Designing a minibinder against the monooxygenase HmoA

The target is HmoA, a heme-degrading monooxygenase from Paenibacillus; the sequence used may be just one domain of it. Its site consists of a strand near the end of the chain, the helix leading into that strand, and neighbouring loops.

Target sequence: MNNESIHHMIIFSLQHEAGSEAAEAFMRDAEHQLTKIPGVKQFRAFRLKPNNHMDYGISMVFDSQEDYAAYASHPLHDDFENLRWKREATRAMVIDYDY

Starting binder, 94 residues: EEEEEEIEVVLIEEEEFEIVVPERLLPKVLELLLKLFLEYSEEVREENDDNIFVMKSIRITPKDGLVTIRVKVSVFFRGDDDDDRDRDRRRDRD

Predicted complex (target, then binder):
């Protein structure tokens, strides 16, 4: 049985200009939709300081691998991934760690 | 001819690999992976338009003084590809 917390962080850019209304709407929609999923804790959505690579970030924590797996296969996650994330993101780095 | 909702997101390339290092080396390996990711992402952005989405996923799992770092790189294409296997996946979007 694995009881270690799973930290899930995504750093990414969108096809929308950073700070634009479309980019801000994406971030609000992500927060509203993903935080409804059971097990999502410490959700944060933020804009990174200017750099030449990535504009935004999202992070969250799960109490267990089971909770993370349920999140990753939840209908709300799948809807957001297929209808927004895959269509609007241009590059992303996902960092997961169990400590 | 119809220019309807034919835009698809298609996974066109995926590579996966795993490395195991002593836990004390994790900061150095992460620094290298971040640097390589930033360089790769910059090159892809310069050589392609926004129709390509590159995602790198890194999973870090400690065990018995070692750390397993699993890396997955996925490349998605958004556009009018001839191969449209997922064309009818939605009814109430876009």
């Amino acid at each position: 049985m694995n009881n270690e917390s799973i930290h899930h962080m995504i750093i990414f850019s969108l096809q929308h200009e950073a700070g634009s209304e479309a980019a801000e709407a994406f971030m609000r929609d992500a927060e509203h939709q993903l935080t409804k999923i059971p097990g999502v804790k410490q959700f944060r959505a933020f804009r990174l300081k200017p750099n030449n690579h990535m504009d935004y970030g999202i992070s969250m924590v799960f109490d267990s691998q089971e909770d993370y797996a349920a999140y990753a296969s939840h209908p709300l996650h799948d809807d957001f991934e297929n209808l927004r994330w895959k269509r609007e993101a241009t590059r992303a780095m996902v960092i997961d760690y169990d400590y | 001819e119809e220019e309807e909702e034919e835009i698809e997101v298609v996974l066109i390339e995926e590579e996966e690999f795993e490395i195991v290092v002593p836990e004390r080396l994790l900061p150095k390996v992460l620094e290298l992976l971040l640097k390589l990711f930033l360089e790769y992402s910059e090159e892809v952005r310069e050589e392609n338009d926004d129709n390509i989405f590159v995602m790198k996923s890194i999973r870090i799992t400690p065990k018995d003084g070692l750390v397993t770092i699993r890396v997955k790189v996925s490349v998605f294409f958004r556009g009018d590809d001839d191969d449209d296997r997922d064309r009818d996946r939605r009814r109430d979007r876009d």

The target strand runs from Thr90 to Asp98, with Trp85, Lys86 and Arg87 in the preceding helix and His53 and Met54 in a nearby loop. The binder lays its second strand alongside the target strand, with its helix close by. Every structure and binding outcome here is a computational prediction, and none has been measured.

Each mutant is made from, and compared with, the best design so far. Substitutions are always in the binder.

1. Would p.Ile60Val be a step backward? Binder Ile60, in the second strand, forms backbone hydrogen bonds with target Asp96 and Asp98 and rests against Tyr97. Result: No, a predicted step forward, and Val60 is carried on. It keeps those contacts, while the pose shifts and binder Pro62 trades target Tyr99 for Tyr97. Valine suits a strand as isoleucine does, and its smaller size may let this end settle more comfortably.

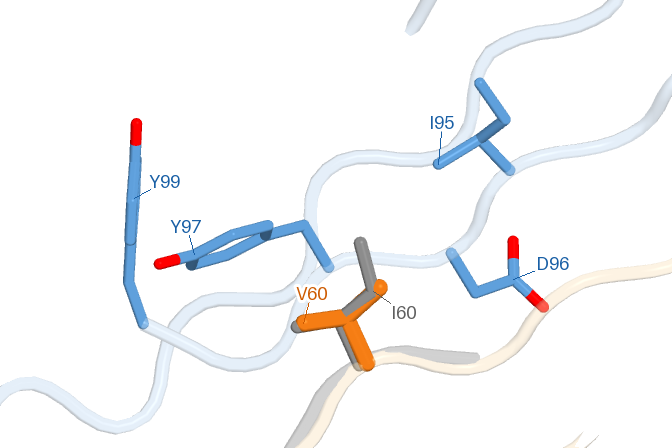
The p.Ile60Val substitution beside target Ile95, Asp96, Tyr97 and Tyr99, with the old side chain gray, the new one orange and target residues blue. These views use one predicted model apiece and draw its polar contacts as dashes; the discussion ignores those that don't recur across predictions.

2. Which is predicted to bind more strongly, p.Phe37Ile or the best design so far? Phe37, on the binder helix, lies against target Met54, Ala92 and Met93. Result: The best design so far, by a wide predicted margin. Ile37 only grazes target Met93, the pose shifts, and binder Ser41 loses target Arg91. Isoleucine branches close to the backbone, which probably suits both the helix and the reach to Met93 poorly.

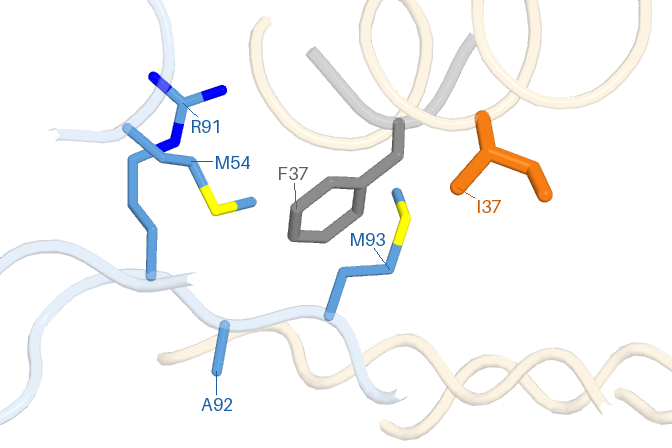
The p.Phe37Ile substitution with target Met54, Arg91, Ala92 and Met93.

3. Is p.Leu34Tyr/p.Ser57Tyr/p.Val60His worth ordering? In the binder, helix residue Leu34 contacts target Met93, strand residue Ser57 brushes target Val94, and Val60 pairs with target Asp96 and Asp98 beside Tyr97. Result: No; predicted binding drops sharply. Both tyrosines keep the old contacts, but His60 loses its backbone hydrogen bonds and the pose shifts. Frayed strand pairing is a plausible cause, though no substitution is tested alone.

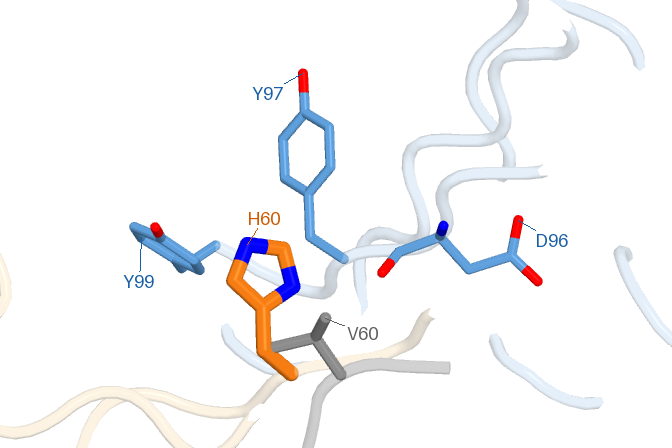
The p.Val60His substitution with target Asp96, Tyr97 and Tyr99.

4. Does p.Leu34Val/p.Lys56Asn weaken or strengthen the predicted grip? Binder Leu34 touches target Met93, and the backbone of binder Lys56 bonds to target Ala92 and Val94. Result: It greatly weakens the modelled grip. These contacts survive, but in the shifted pose binder Met55 leaves target Val94 and binder Ile58 leaves target Met93. Valine is a poor helix former and asparagine a poor strand former, so either could unsettle the packing.

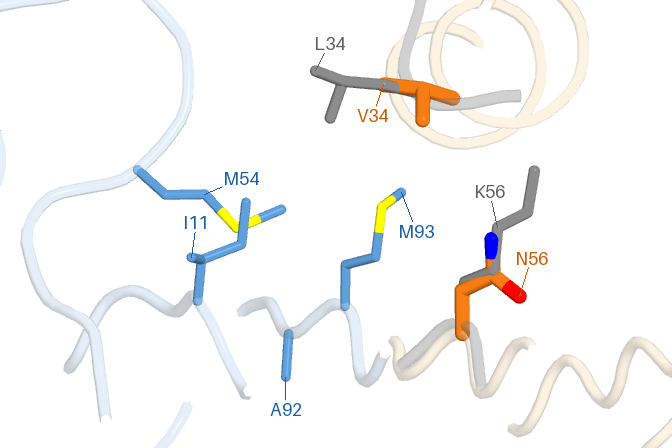
The p.Leu34Val/p.Lys56Asn substitutions with target Ile11, Met54, Ala92 and Met93.

5. Is p.Ile52His a good or bad idea for modelled binding? Ile52, in the binder's second strand, only skims target Thr90. Result: A bad idea; predicted affinity falls steeply. His52 finds no steady partner, the pose shifts, and binder Val54 loses its backbone bond to target Thr90. Despite its light contact, isoleucine may hold this end of the strand in shape for pairing.

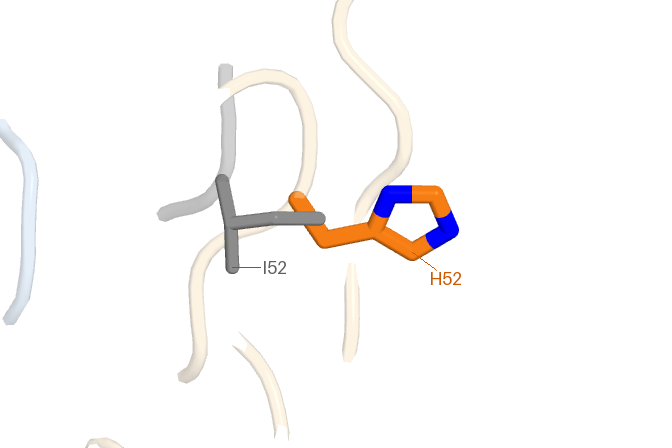
The p.Ile52His substitution, with no target residue near enough to draw.

6. Would p.Leu33Val/p.Phe37Tyr set the binder back? On the binder helix, Leu33 grazes target Met93, while Phe37 meets target Met54, Ala92 and Met93. Result: Yes, computed binding is far worse. Val33 loses touch, Tyr37 keeps only Met93, and the shifted pose parts binder Ser41 from target Arg91. The added hydroxyl may fit badly on this greasy patch, or valine may disturb the helix.

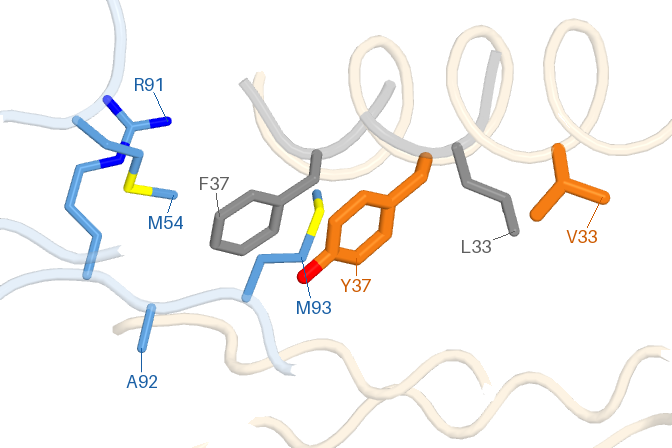
The p.Leu33Val/p.Phe37Tyr substitutions with target Met54, Arg91, Ala92 and Met93.

7. How does p.Glu42Asp/p.Val54Thr rank against the best design so far? Binder Glu42, in the helix, forms a salt bridge with target Arg91; binder Val54 shares backbone bonds with target Thr90 and Ala92. Result: The best design so far is predicted to bind more strongly. Both interactions persist, though the pose shifts and binder Pro62 slips from target Tyr97 back to Tyr99. The contacts do not reveal which substitution is responsible.

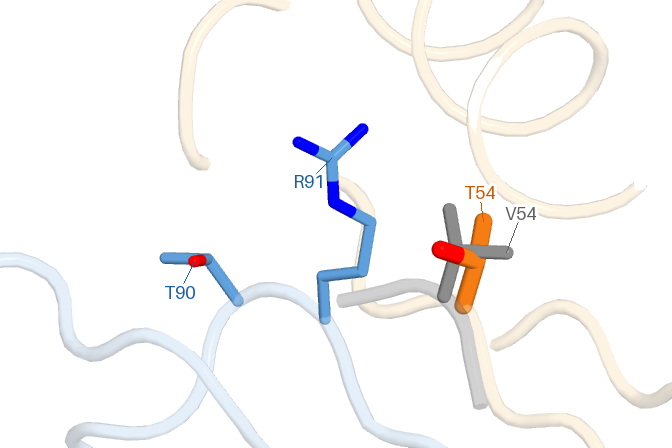
The p.Val54Thr substitution with target Thr90 and Arg91.

8. If we order p.Leu34Tyr/p.Arg78Lys, should we expect better or worse binding? Binder Leu34 rests on target Met93. Arg78, in the binder's third strand, leans on target Arg87 and hydrogen-bonds to the backbone of Lys86, Arg87 and Ala89. Result: Better; predicted binding improves, and both substitutions are kept. Tyr34 retains Met93, and Lys78 gives up only the Lys86 bond. Binder Val9 gains target Arg87, and binder Thr61 gains target Asp98. A larger ring may cover the hydrophobic patch better while lysine still caps the target helix, but the credit cannot be divided.

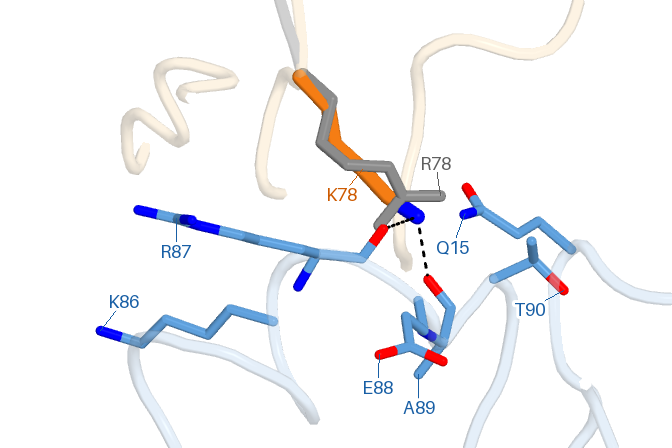
The p.Arg78Lys substitution with target Gln15 and the stretch from Lys86 to Thr90.

9. Will p.Val9Thr/p.Ser57Asn loosen or tighten the modelled hold? Val9, in the binder's first strand, lies against target Lys86 and Arg87; binder Ser57 brushes target Val94. Result: It loosens the predicted hold. Thr9 loses Arg87, and although Asn57 sits closer to Val94, binder Met55 leaves target Trp85 and Val94. A polar group at position 9 may be a poorer partner for the hydrocarbon stems of lysine and arginine, though Asn57 could also contribute.

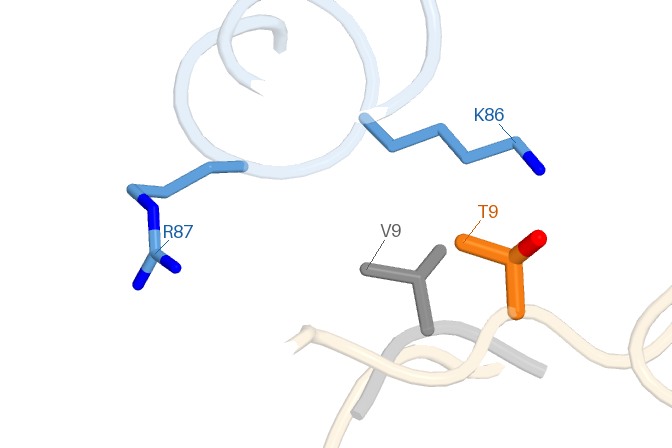
The p.Val9Thr substitution with target Lys86 and Arg87.

10. What about p.Leu33Tyr/p.Phe37Ile: good idea or bad? Binder Leu33 skims target Met93, and Phe37 now spans target Met54, Arg91, Ala92 and Met93. Result: A bad idea, with far worse predicted binding. The complex cannot be placed reliably, so there are no new contacts to interpret. Ile37 is the likely suspect given mutant 2, while the effect of Tyr33 is unknown.

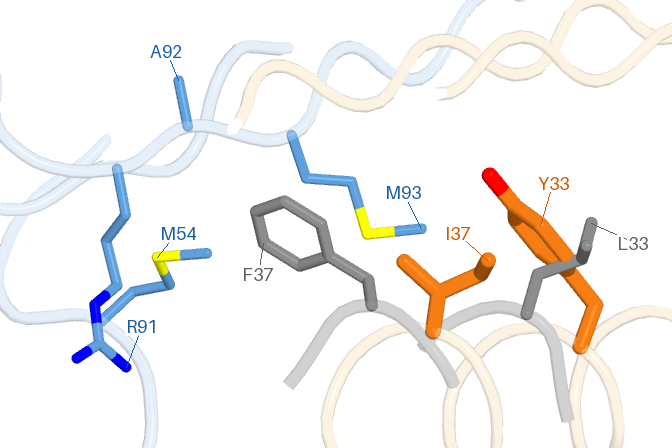
The p.Leu33Tyr/p.Phe37Ile substitutions with target Met54, Arg91, Ala92 and Met93.

11. Would p.Asp94Val be a step backward? Asp94, the loop residue ending the binder, has no lasting target contact. Result: No, more like standing still in the prediction, and it is not kept. Binder Val94 makes backbone hydrogen bonds to target His8 and Tyr71 and nestles against Phe80 and Trp85. Contacts made by a probably mobile tail may be too fleeting to help.

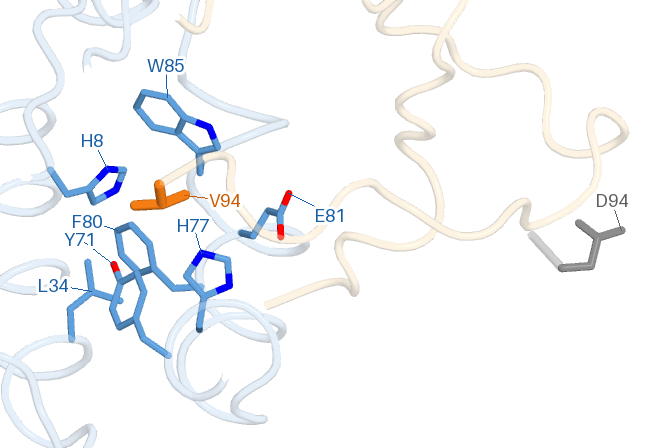
The p.Asp94Val substitution near target His8, Tyr71, Phe80 and Trp85, with the old binder laid onto the new pose.

12. Which is predicted to be the stronger binder, p.Phe37Leu or the best design so far? Binder Phe37 covers target Met54, Arg91, Ala92 and Met93. Result: Neither; the models look equivalent, and Phe37 stays. Leu37 holds only Met93, but binder Leu38 also reaches that residue and binder Arg45 meets target Arg91. Leucine favors helices and branches farther out than isoleucine, which may explain why it is tolerated.

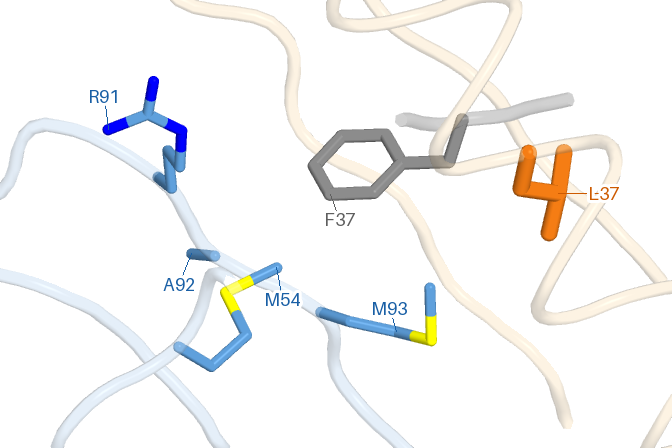
The p.Phe37Leu substitution with target Met54, Arg91, Ala92 and Met93.

13. Would an order for p.Leu38Ala/p.Ser57Val/p.Thr61His be expected to bring better or worse binding? Binder Leu38, in the helix, touches target His53. On the binder strand, Ser57 grazes target Val94 and Thr61 hydrogen-bonds to target Asp98. Result: Worse; predicted binding drops. Ala38 keeps His53 and adds a backbone bond to target Arg91, and Val57 pairs with target Val94 and Asp96. However, His61 loses the Asp98 bond, and the shifted pose draws binder Phe53 off target Trp85 and Lys86. These losses may outweigh the new bonds.

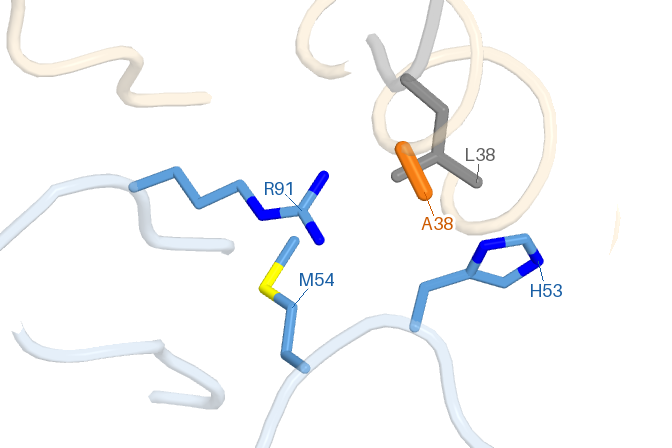
The p.Leu38Ala substitution with target His53, Met54 and Arg91.

14. Does p.Glu6Pro/p.Phe37Leu/p.Lys56Met weaken or strengthen the computed grip? Binder Glu6, in a loop, brushes target Arg87; Phe37 covers target Met54 and Arg91 to Met93; and Lys56 pairs with target Ala92 and Val94. Result: It strengthens the predicted grip, and all three are carried forward. Pro6 makes no steady contact, Leu37 touches Arg91 and Met93, and Met56 keeps the backbone bonds. Binder Tyr34 gains target Ile11, and binder Ile58 gains target Ile95. Leu37 alone is neutral, so the gain probably needs one or both of the others; uncharged methionine may suit these hydrophobic surroundings.

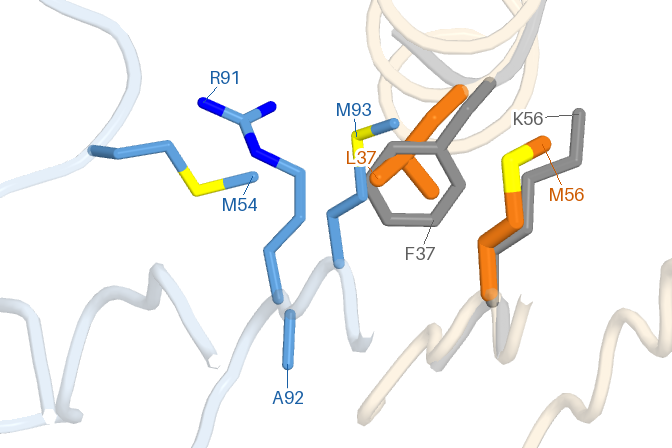
The p.Phe37Leu/p.Lys56Met substitutions with target Met54, Arg91, Ala92 and Met93.

15. Is p.Leu26Val/p.Tyr34Phe a good or bad move? On the binder helix, Leu26 meets target Tyr97, and Tyr34 meets target Ile11, Met54 and Met93. Result: A bad move; computed binding drops. Val26 no longer reaches Tyr97, Phe34 loses Met54, and binder Leu37 and Leu38 both leave target Arg91. Each new side chain is shorter, so either may leave the helix less well seated.

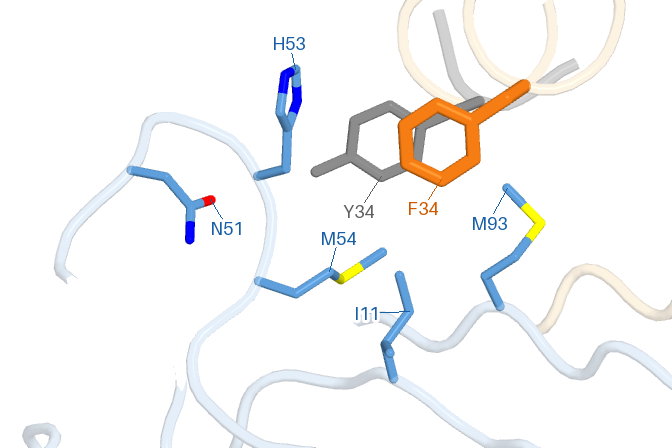
The p.Tyr34Phe substitution with target Ile11, Asn51, His53, Met54 and Met93.

16. Would p.Leu37Trp cost the binder ground? Binder Leu37 sits against target Arg91 and Met93. Result: Yes, predicted binding worsens. Trp37 touches target Met54, Arg91 and Ala92 but misses Met93. Binder Ile58 also loses Met93, and binder Tyr34 loses target Ile11. The double ring appears too bulky, displacing useful packing around it.

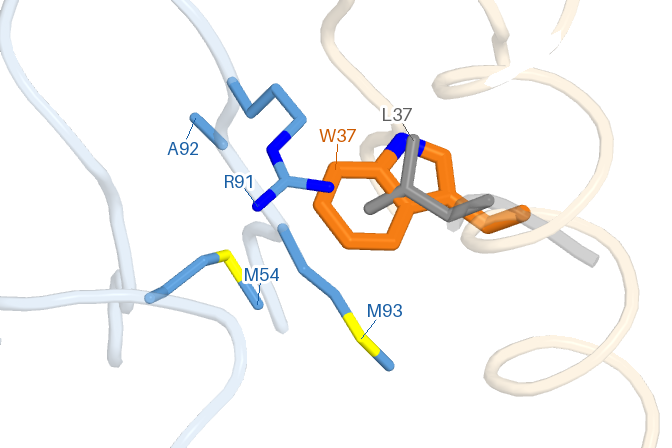
The p.Leu37Trp substitution with target Met54, Arg91, Ala92 and Met93.

17. How does p.Asp92Ala compare with the best design so far? Binder Asp92, in the tail loop, has no stable target partner. Result: They look equivalent in the prediction, and Asp92 stays. The alanine makes no stable contact either, so this charge probably matters little to the interface.

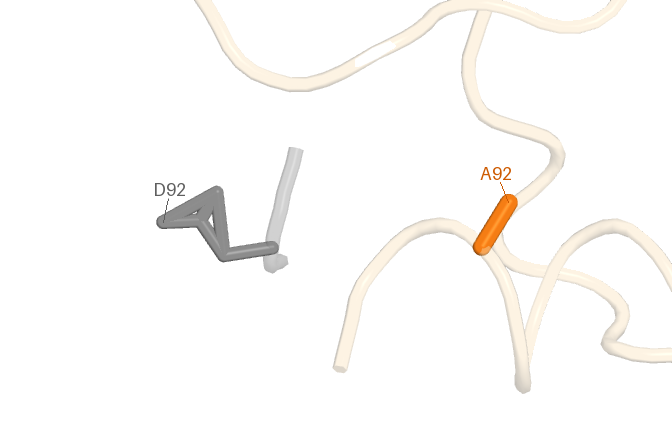
The p.Asp92Ala substitution, with the old binder laid onto the new pose and no target residue near enough to draw.

18. Should we expect better or worse binding from p.Val54Ser/p.Met55Tyr/p.Asp94Val? Binder Val54 pairs with target Thr90 and Ala92, Met55 lies against target Trp85 and Val94, and binder Asp94 is unengaged. Result: Worse; modelled binding drops. Ser54 keeps the backbone bonds, Tyr55 loses Trp85, and the tail valine finds no partner. Binder Phe53 also leaves target Lys86. Since the tail substitution is neutral in mutant 11, the strand changes are likelier causes: serine favors strands less, and a rigid ring may sit awkwardly where flexible methionine fits.

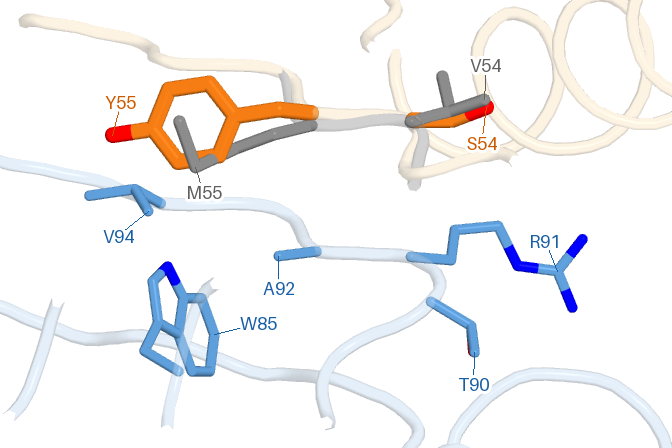
The p.Val54Ser/p.Met55Tyr substitutions with target Trp85, Thr90, Arg91, Ala92 and Val94.

The best design overall is mutant 14, carrying p.Glu6Pro/p.Leu34Tyr/p.Phe37Leu/p.Lys56Met/p.Ile60Val/p.Arg78Lys. It is predicted to bind far better than the start, with a confidently modelled interface.

Its sequence: EEEEEPIEVVLIEEEEFEIVVPERLLPKVLELLYKLLLEYSEEVREENDDNIFVMMSIRVTPKDGLVTIRVKVSVFFKGDDDDDRDRDRRRDRD

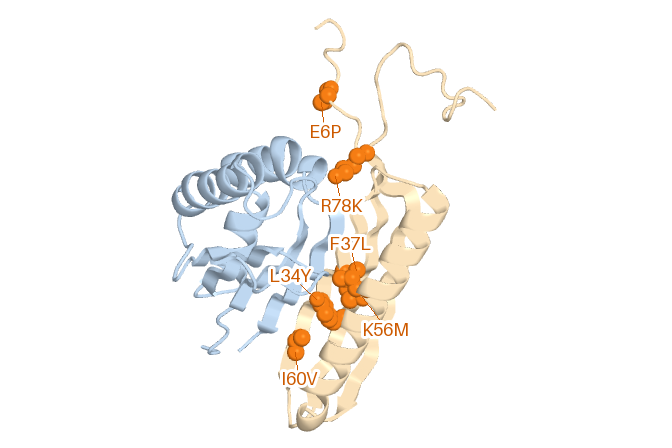
The whole final complex, with the target pale blue, the binder pale orange and side chains that differ from the start shown as orange spheres.

For this target, the predictions favor a binder strand that pairs along target Thr90 to Asp98 through the backbone of binder positions 54, 56, 58 and 60. They favor strand-friendly, mostly hydrophobic side chains there and nearby, including Ile52, Val54, Met56 and Val60. Binder Phe53 and Met55 cover target Trp85 and its surroundings, while binder Arg59 and Thr61 supply polar partners for target Asp98.

On the binder helix, the predictions favor hydrophobic cover for target Met93 and its neighbours: tyrosine at 34, leucine or phenylalanine at 37, and leucine at 26 to reach target Tyr97. At the end of the target helix, they favor binder Val9 against target Lys86 and Arg87, with binder Lys78 bonding to the exposed backbone.

They disfavor isoleucine or tryptophan at binder position 37 and histidine at 52. With less certainty, because these come in combinations, they also disfavor tyrosine at 37, valine in the contacting helix, and polar replacements at 9, 54 and 60. The tail substitutions tested alone bring no predicted gain.